Editing a helical minibinder against an actinomycete polyketide cyclase family protein

The starting design is a 63-residue minibinder that lays two helices against its target, a polyketide cyclase / dehydrase and lipid transport protein from Actinomycetes. All structures and binding outcomes here come from computational prediction, not experiment.

Target sequence: MSHFEITRMTEIDAPLDRVHALVNTLREWERWSPWQDADPDMRQDYSGPASGEGATMHWAGNAKAGEGIMRIVSSAPHLIQVGLTFLKPFKAENTVAFTLEPLGAGEGAGANGDGTRVMWTMTGEQTWFERLMFRVMSMERRLAADFDKGLARLKAEAEAG

Starting design: MITKEELLEIIKEFNDFKRSVFEYLLENGDEGSLEMLEEYFDVFKRAKKFIKELIIEFLKENQ

The two are predicted to dock like this:
């Protein structure tokens, strides 16, 4: 077994509470998630609370989008953890964390003097085979690109509101 | 050092992975999925190459 970690970061000119709400509410992900592009018509079924711990979304789309489950496992003011369970075409489980830090005045805060640093981290444990497939499929590079796209969209969404 | 048991498990997982991908495409794919089929065959080819290299290394170290 080996451990992997991918972390990307952005700084957003919006209050922490605004950014937190967009991450903590799974329906809001439709507005910024990089993975929405895989199948614009994919089925997304929401269950559990509207936001926070226990909020759950089951997606099922075309062959490219596949099928899986997203669940907020824990939610705190500065840390939101999301479990990702991929079901089709093949099974995988990953943990995602969003770490939120306030940016004070003079730290690149926006027009209102408030800003938020967001770190999007994905971690997991891998068997020999899973590490092989991760390398063969260039998953680290692909995930990093997806995270950057998602963070850019999250930034745009948070700053518009 | 990879063990014989670990190597056999990798081979089993690779075969299970291939079957799962083919079953999914045959049940849910369409003509628009031909590009994905080619991508998966390339993935399989690369994975086979790495597994072959692991087997060769195992055999050399256990001569």
């Amino acid at each position: 077994m080996s451990h992997f970690e991918i972390t990307r970061m952005t700084e957003i000119d919006a209050p922490l509470d605004r950014v937190h709400a967009l991450v903590n509410t799974l329906r809001e992900w439709e507005r910024w998630s990089p993975w929405q592009d895989a199948d614009p018509d994919m089925r997304q079924d929401y269950s559990g609370p509207a936001s926070g711990e226990g909020a759950t979304m089951h997606w099922a789309g075309n062959a490219k989008a596949g099928e899986g489950i997203m669940r907020i496992v824990s939610s705190a003011p500065h840390l939101i953890q999301v479990g990702l369970t991929f079901l089709k075409p093949f099974k995988a489980e990953n943990t995602v964390a969003f770490t939120l830090e306030p940016l004070g005045a003079g730290e690149g805060a926006g027009a209102n003097g408030d800003g938020t640093r967001v770190m999007w981290t994905m971690t997991g444990e891998q068997t020999w085979f899973e590490r092989l497939m991760f390398r063969v499929m260039s998953m680290e590079r692909r995930l990093a690109a997806d995270f950057d796209k998602g963070l850019a969209r999250l930034k745009a969404e948070a700053e518009a509101g | 050092m990879i063990t014989k048991e670990e190597l056999l498990e990798i081979i089993k997982e690779f075969n299970d992975f291939k079957r799962s991908v083919f079953e999914y495409l045959l049940e849910n794919g369409d003509e628009g999925s031909l590009e994905m089929l080619e991508e998966y065959f390339d993935v399989f080819k690369r994975a086979k190459k790495f597994i072959k290299e692991l087997i060769i290394e195992f055999l050399k170290e256990n001569q």

On the binder's first helix, I10, E13, F14 and F17 cover target residues W128, F129, M133 and F90, while Y24 reaches the target loops around A63 and P89. On the second, M36 meets target A63 and K64, and V43, R46, F50 and I51 line the helical stretch from target L132 to M137. Each design is made from, and compared with, the best so far, called the incumbent. Edited positions always belong to the binder.

1. The edit is F to E at position 50, where the second-helix phenylalanine rests against target L132, R135 and V136. Predicted affinity rises sharply, and this design becomes the incumbent. The glutamate keeps the L132 contact and forms a salt bridge with R135, suggesting that this arginine is better served by an opposite charge than by a ring.

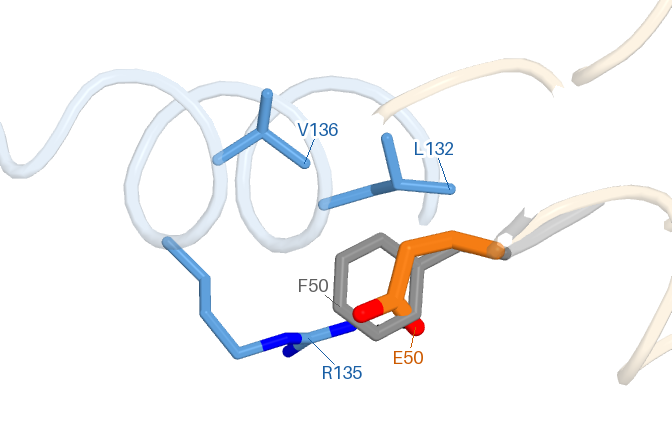
F to E at position 50 beside target L132, R135 and V136, with the old side chain gray, the new one orange and target residues blue. The close-ups each come from a single predicted structure, whose polar contacts are dashed; the text counts only contacts that most of the models share.

2. Y to V at position 24 removes a ring that touches target A63, K88 and P89 and hydrogen bonds to the N62 backbone. Predicted affinity holds steady, so the incumbent stays. Valine keeps the packing without that bond, and binder S20 and L25 gain loop contacts that may compensate.

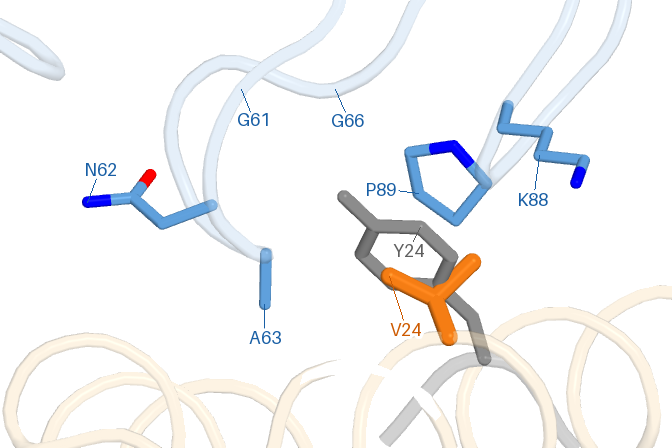
Y to V at position 24, with target N62, A63, K88 and P89.

3. S to F at position 20 enlarges a first-helix residue that only grazes target P89. The modelled interaction gets weaker, and the edit is dropped. The ring does settle against P89, so the contacts alone do not explain the loss.

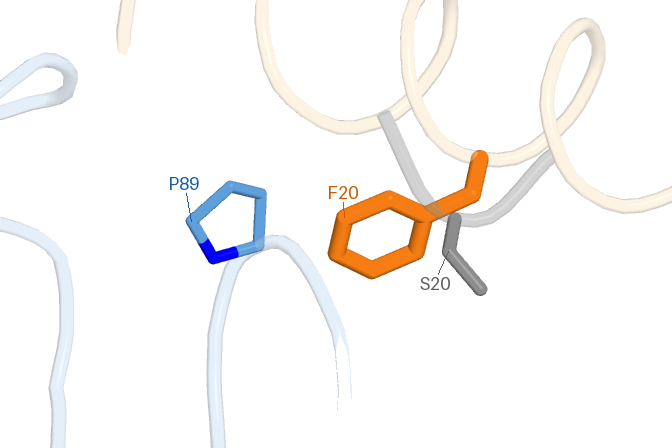
S to F at position 20, with target P89.

4. L to M at position 54 alters a second-helix residue at the fringe of target L132. The edit is computed to be neutral and is not kept. Methionine makes the same glancing contact.

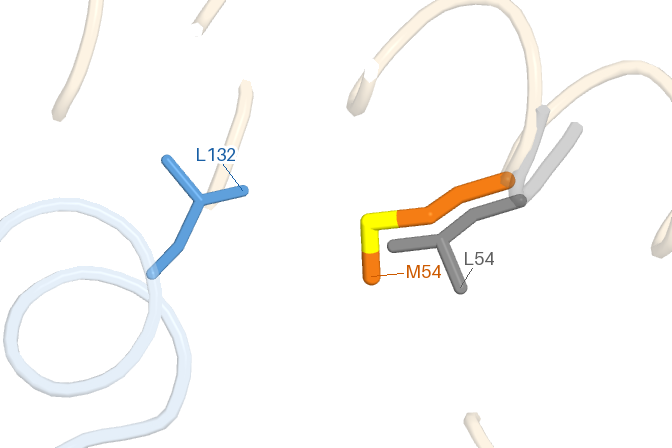
L to M at position 54, with target L132.

5. This design combines I to L at position 10, K to E at position 18 and R to K at position 46. The isoleucine touches target W128 and F129, the lysine has no lasting contact, and the arginine lies against target V136, hydrogen bonding to its backbone. Predicted affinity is unchanged, and the incumbent stands. Position 46 loses its bond, perhaps offset as binder L10, A47 and I51 gain contact with target L132.

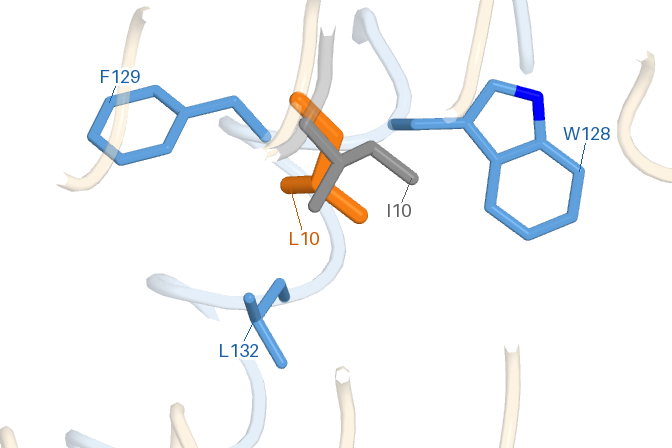
I to L at position 10, with target W128, F129 and L132.

6. M to D at position 36 puts an acid where methionine lies against target A63 and K64. The modelled interaction is about as strong as before, and methionine stays. Aspartate touches the same residues but forms no salt bridge with K64, a reminder that nearby opposite charges need not pair.

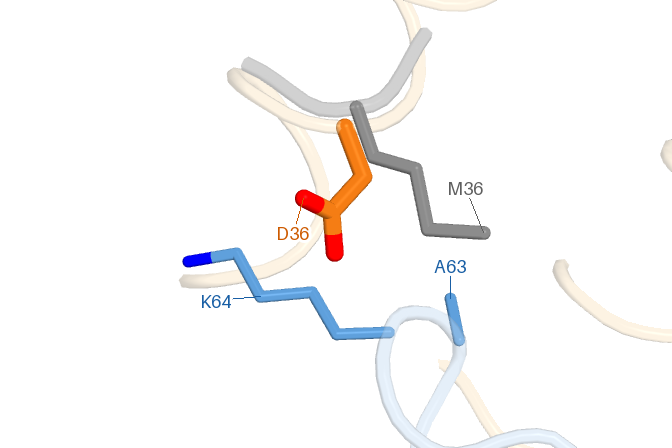
M to D at position 36, with target A63 and K64.

7. Three edits come together: F to W at position 14, V to L at position 43 and A to D at position 47. The old residues respectively touch target F129, touch M137, and brush L132, M133 and V136. A large predicted loss follows, and the design is discarded. The binder can no longer be placed reliably. Burying an acid among hydrophobic residues is a plausible cause, as is crowding, but no edit is isolated.

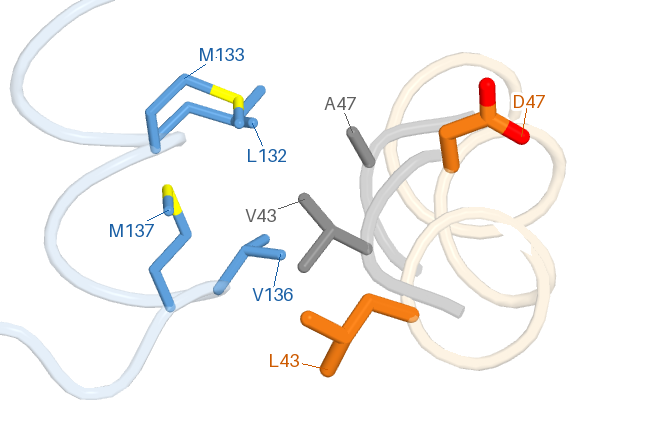
V to L at position 43 and A to D at position 47, laid onto the earlier pose, with target L132, M133, V136 and M137.

8. G to T at position 32 adds a side chain early in the second helix, where glycine makes no lasting target contact. The edit is computed to be favorable, giving a new incumbent. Threonine nestles against target N62, A63 and K64, probably filling space that glycine leaves empty.

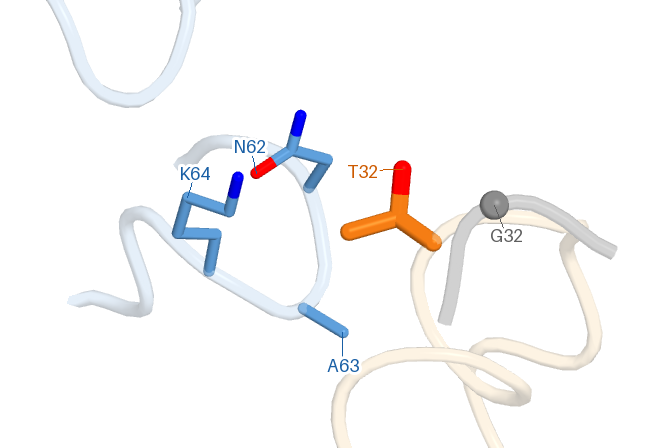
G to T at position 32, with target N62, A63 and K64.

9. The edits are F to L at position 17, M to A at position 36 and Y to F at position 40. The old residues respectively contact target F90, F129 and M133, lie against A63 and K64, and skim P89 and F90. Predicted affinity falls, and none is kept. Leucine keeps its partners and F40 meets P89, but A36 scarcely reaches A63, binder T32 loses A63 and K64, and binder Y24 loses target G66. Looser packing on this loop may be responsible, though the edits cannot be separated.

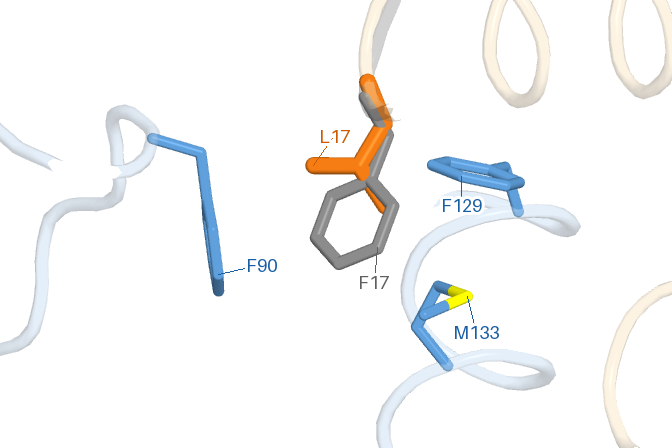
F to L at position 17, with target F90, F129 and M133.

10. S to F at position 20 returns on the current incumbent, whose serine still grazes target P89. The result is a predicted loss, and serine remains. This time the ring hardly meets P89, while binder E13 gains contact with target T127. Both attempts suggest that a bulky ring suits this spot poorly.

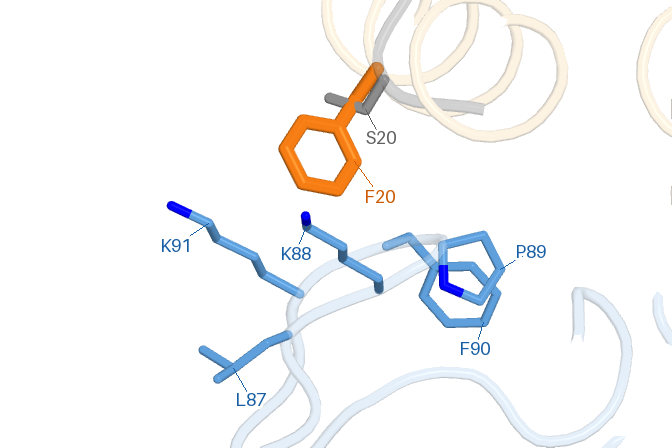
S to F at position 20, with target K88, P89 and F90.

11. E to Y at position 35 replaces a glutamate in light contact with target K64. Predicted affinity stays level, and the edit is set aside. Tyrosine finds no stable partner. Binder I2 leaves target W128 and binder E13 nears the like-charged target E130, without evident net cost.

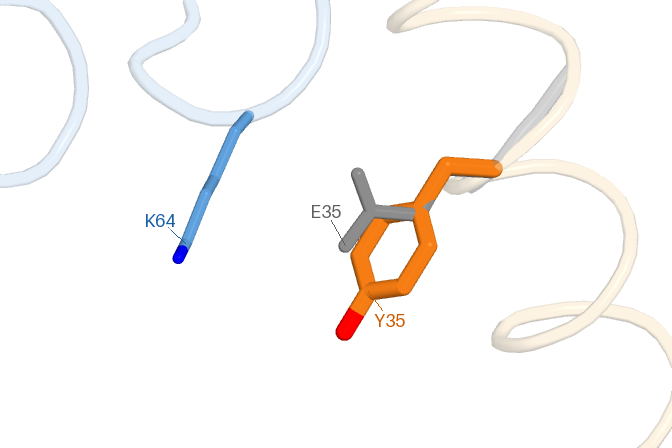
E to Y at position 35, with target K64.

12. E to P at position 13 removes a first-helix glutamate that hydrogen bonds to target T127 and touches F129. The modelled interaction is essentially unaltered, as is the incumbent. Proline keeps the F129 contact, while binder E50 slips from target L132. The T127 bond appears dispensable.

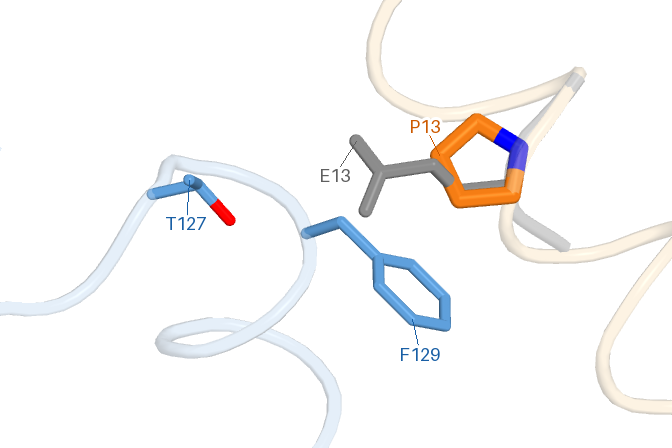
E to P at position 13, with target T127 and F129.

13. E to F at position 13 replaces the same glutamate beside target T127 and F129. This edit is computed to be unfavorable and is dropped. Phenylalanine touches F129, but the T127 bond and the contact of binder I2 with target W128 disappear. Designs 12 and 11 tolerate these losses separately, so the ring's bulk may be the problem.

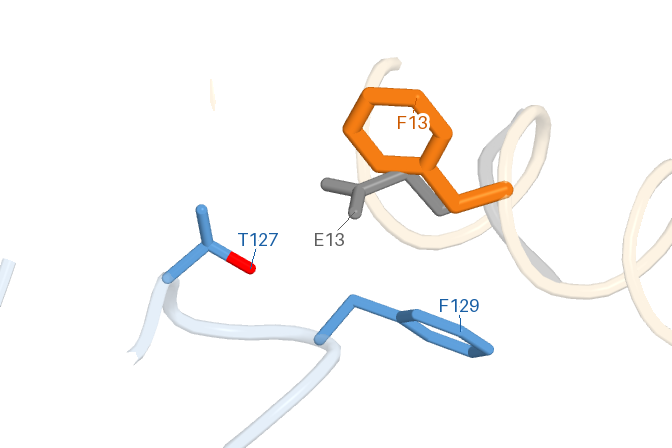
E to F at position 13, with target T127 and F129.

14. E to K at position 6 reverses the charge of a residue that lies against target W128 and hydrogen bonds to it. There is no clear predicted gain or loss, and glutamate stays. Lysine keeps only the packing, so the bond seems to add little.

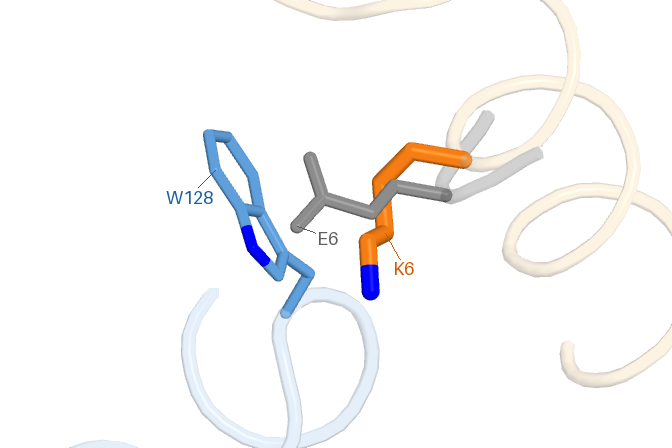
E to K at position 6, with target W128.

15. L to R at position 25 puts a charge where leucine brushes target A63. The modelled interaction weakens, and the incumbent remains. Arginine holds no target contact, and binder Y24 loses target G66. Binder S20 gains a hydrogen bond to the target P89 backbone and binder E39 a salt bridge with target R142, so the contacts leave the loss largely unexplained.

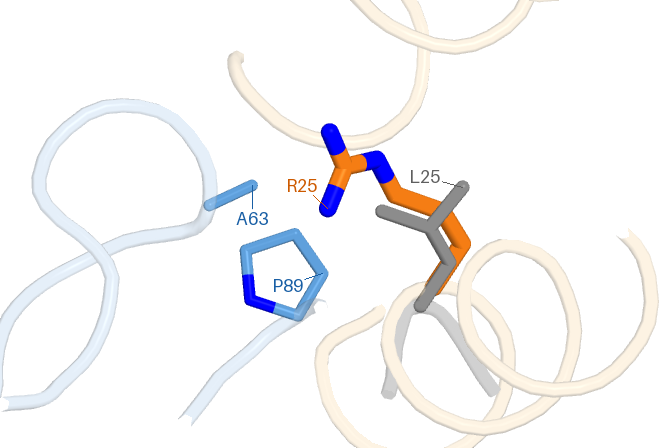
L to R at position 25, with target A63 and P89.

16. This design makes I to V at position 10, Y to W at position 24 and V to I at position 43. The isoleucine touches target W128 and F129, the valine touches M137, and the tyrosine spans A63, G66, K88 and P89 while bonding to the N62 backbone. Predicted affinity rises, and all three edits enter the incumbent. Packing partners are unchanged, but tryptophan hydrogen bonds to the A63 backbone instead. Its broader ring may fit the loops better, although either other edit could be responsible.

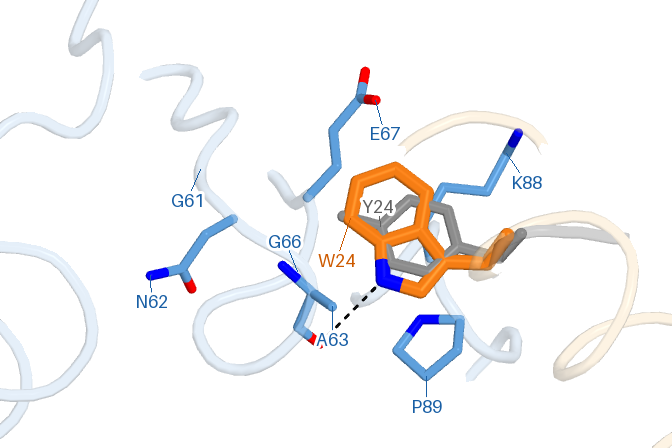
Y to W at position 24, with target N62, A63, G66, K88 and P89.

17. M to S at position 1 shortens the terminal residue, which skims target W128. Predicted affinity hardly moves, and the edit is not adopted. Serine's contact is equally marginal.

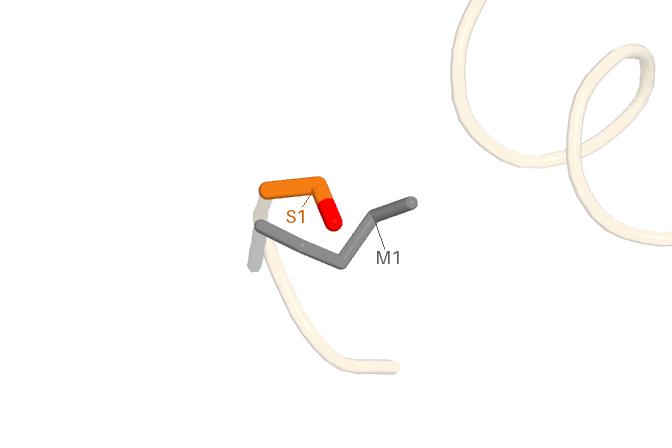
M to S at position 1, with no target residue close enough to draw.

18. K to E at position 48 reverses a second-helix charge with no steady target partner. The edit is computed to be neutral, leaving the incumbent in place. Glutamate likewise stays clear of the interface.

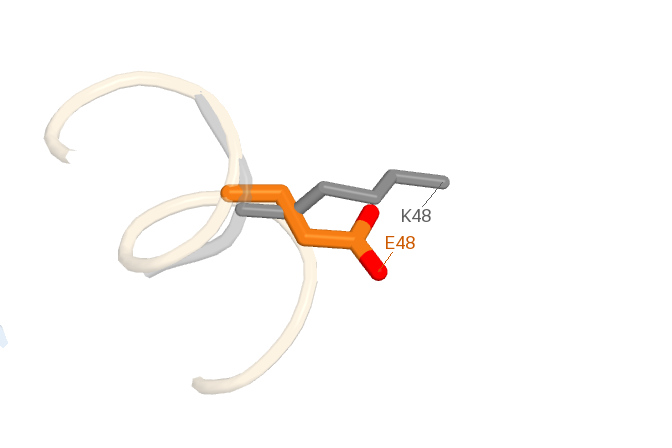
K to E at position 48, with no target residue close enough to draw.

The best overall is design 16, which differs from the start at V10, W24, T32, I43 and E50. Its interface is modelled with confidence, and its predicted affinity is far above the starting design's.

Final design: MITKEELLEVIKEFNDFKRSVFEWLLENGDETSLEMLEEYFDIFKRAKKEIKELIIEFLKENQ

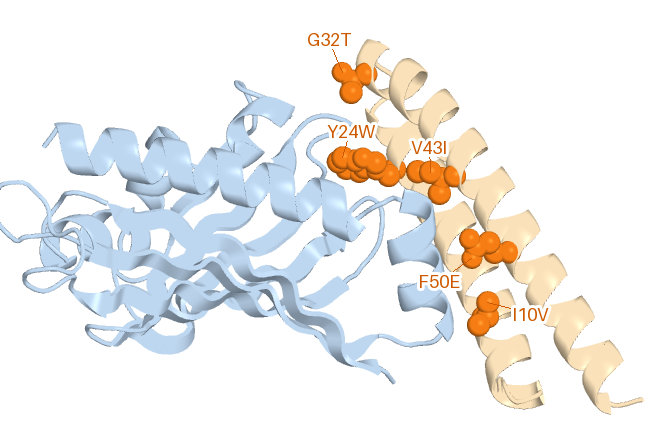
The final complex, with the target pale blue, the binder pale orange and side chains that differ from the start as orange spheres.

The predictions favor hydrophobic cover for the target's helical patch: binder V10, F14 and F17 over W128, F129, M133 and F90, and I43 against M137. At the rim they favor an acid at position 50 to pair with target R135, the largest single predicted gain. Binder E27 and E39 also pair with target K88 and R142, though neither is tested by an edit. Against the target loops, they favor threonine over glycine at position 32. Tryptophan at position 24 is supported only in combination with V10 and I43.

They disfavor phenylalanine at positions 13 and 20 and arginine at position 25. The combination of W14, L43 and D47 is especially to be avoided, and that of L17, A36 and F40 also brings a predicted loss. The substitutions tried at peripheral positions 1, 6, 35, 48 and 54 make little computed difference.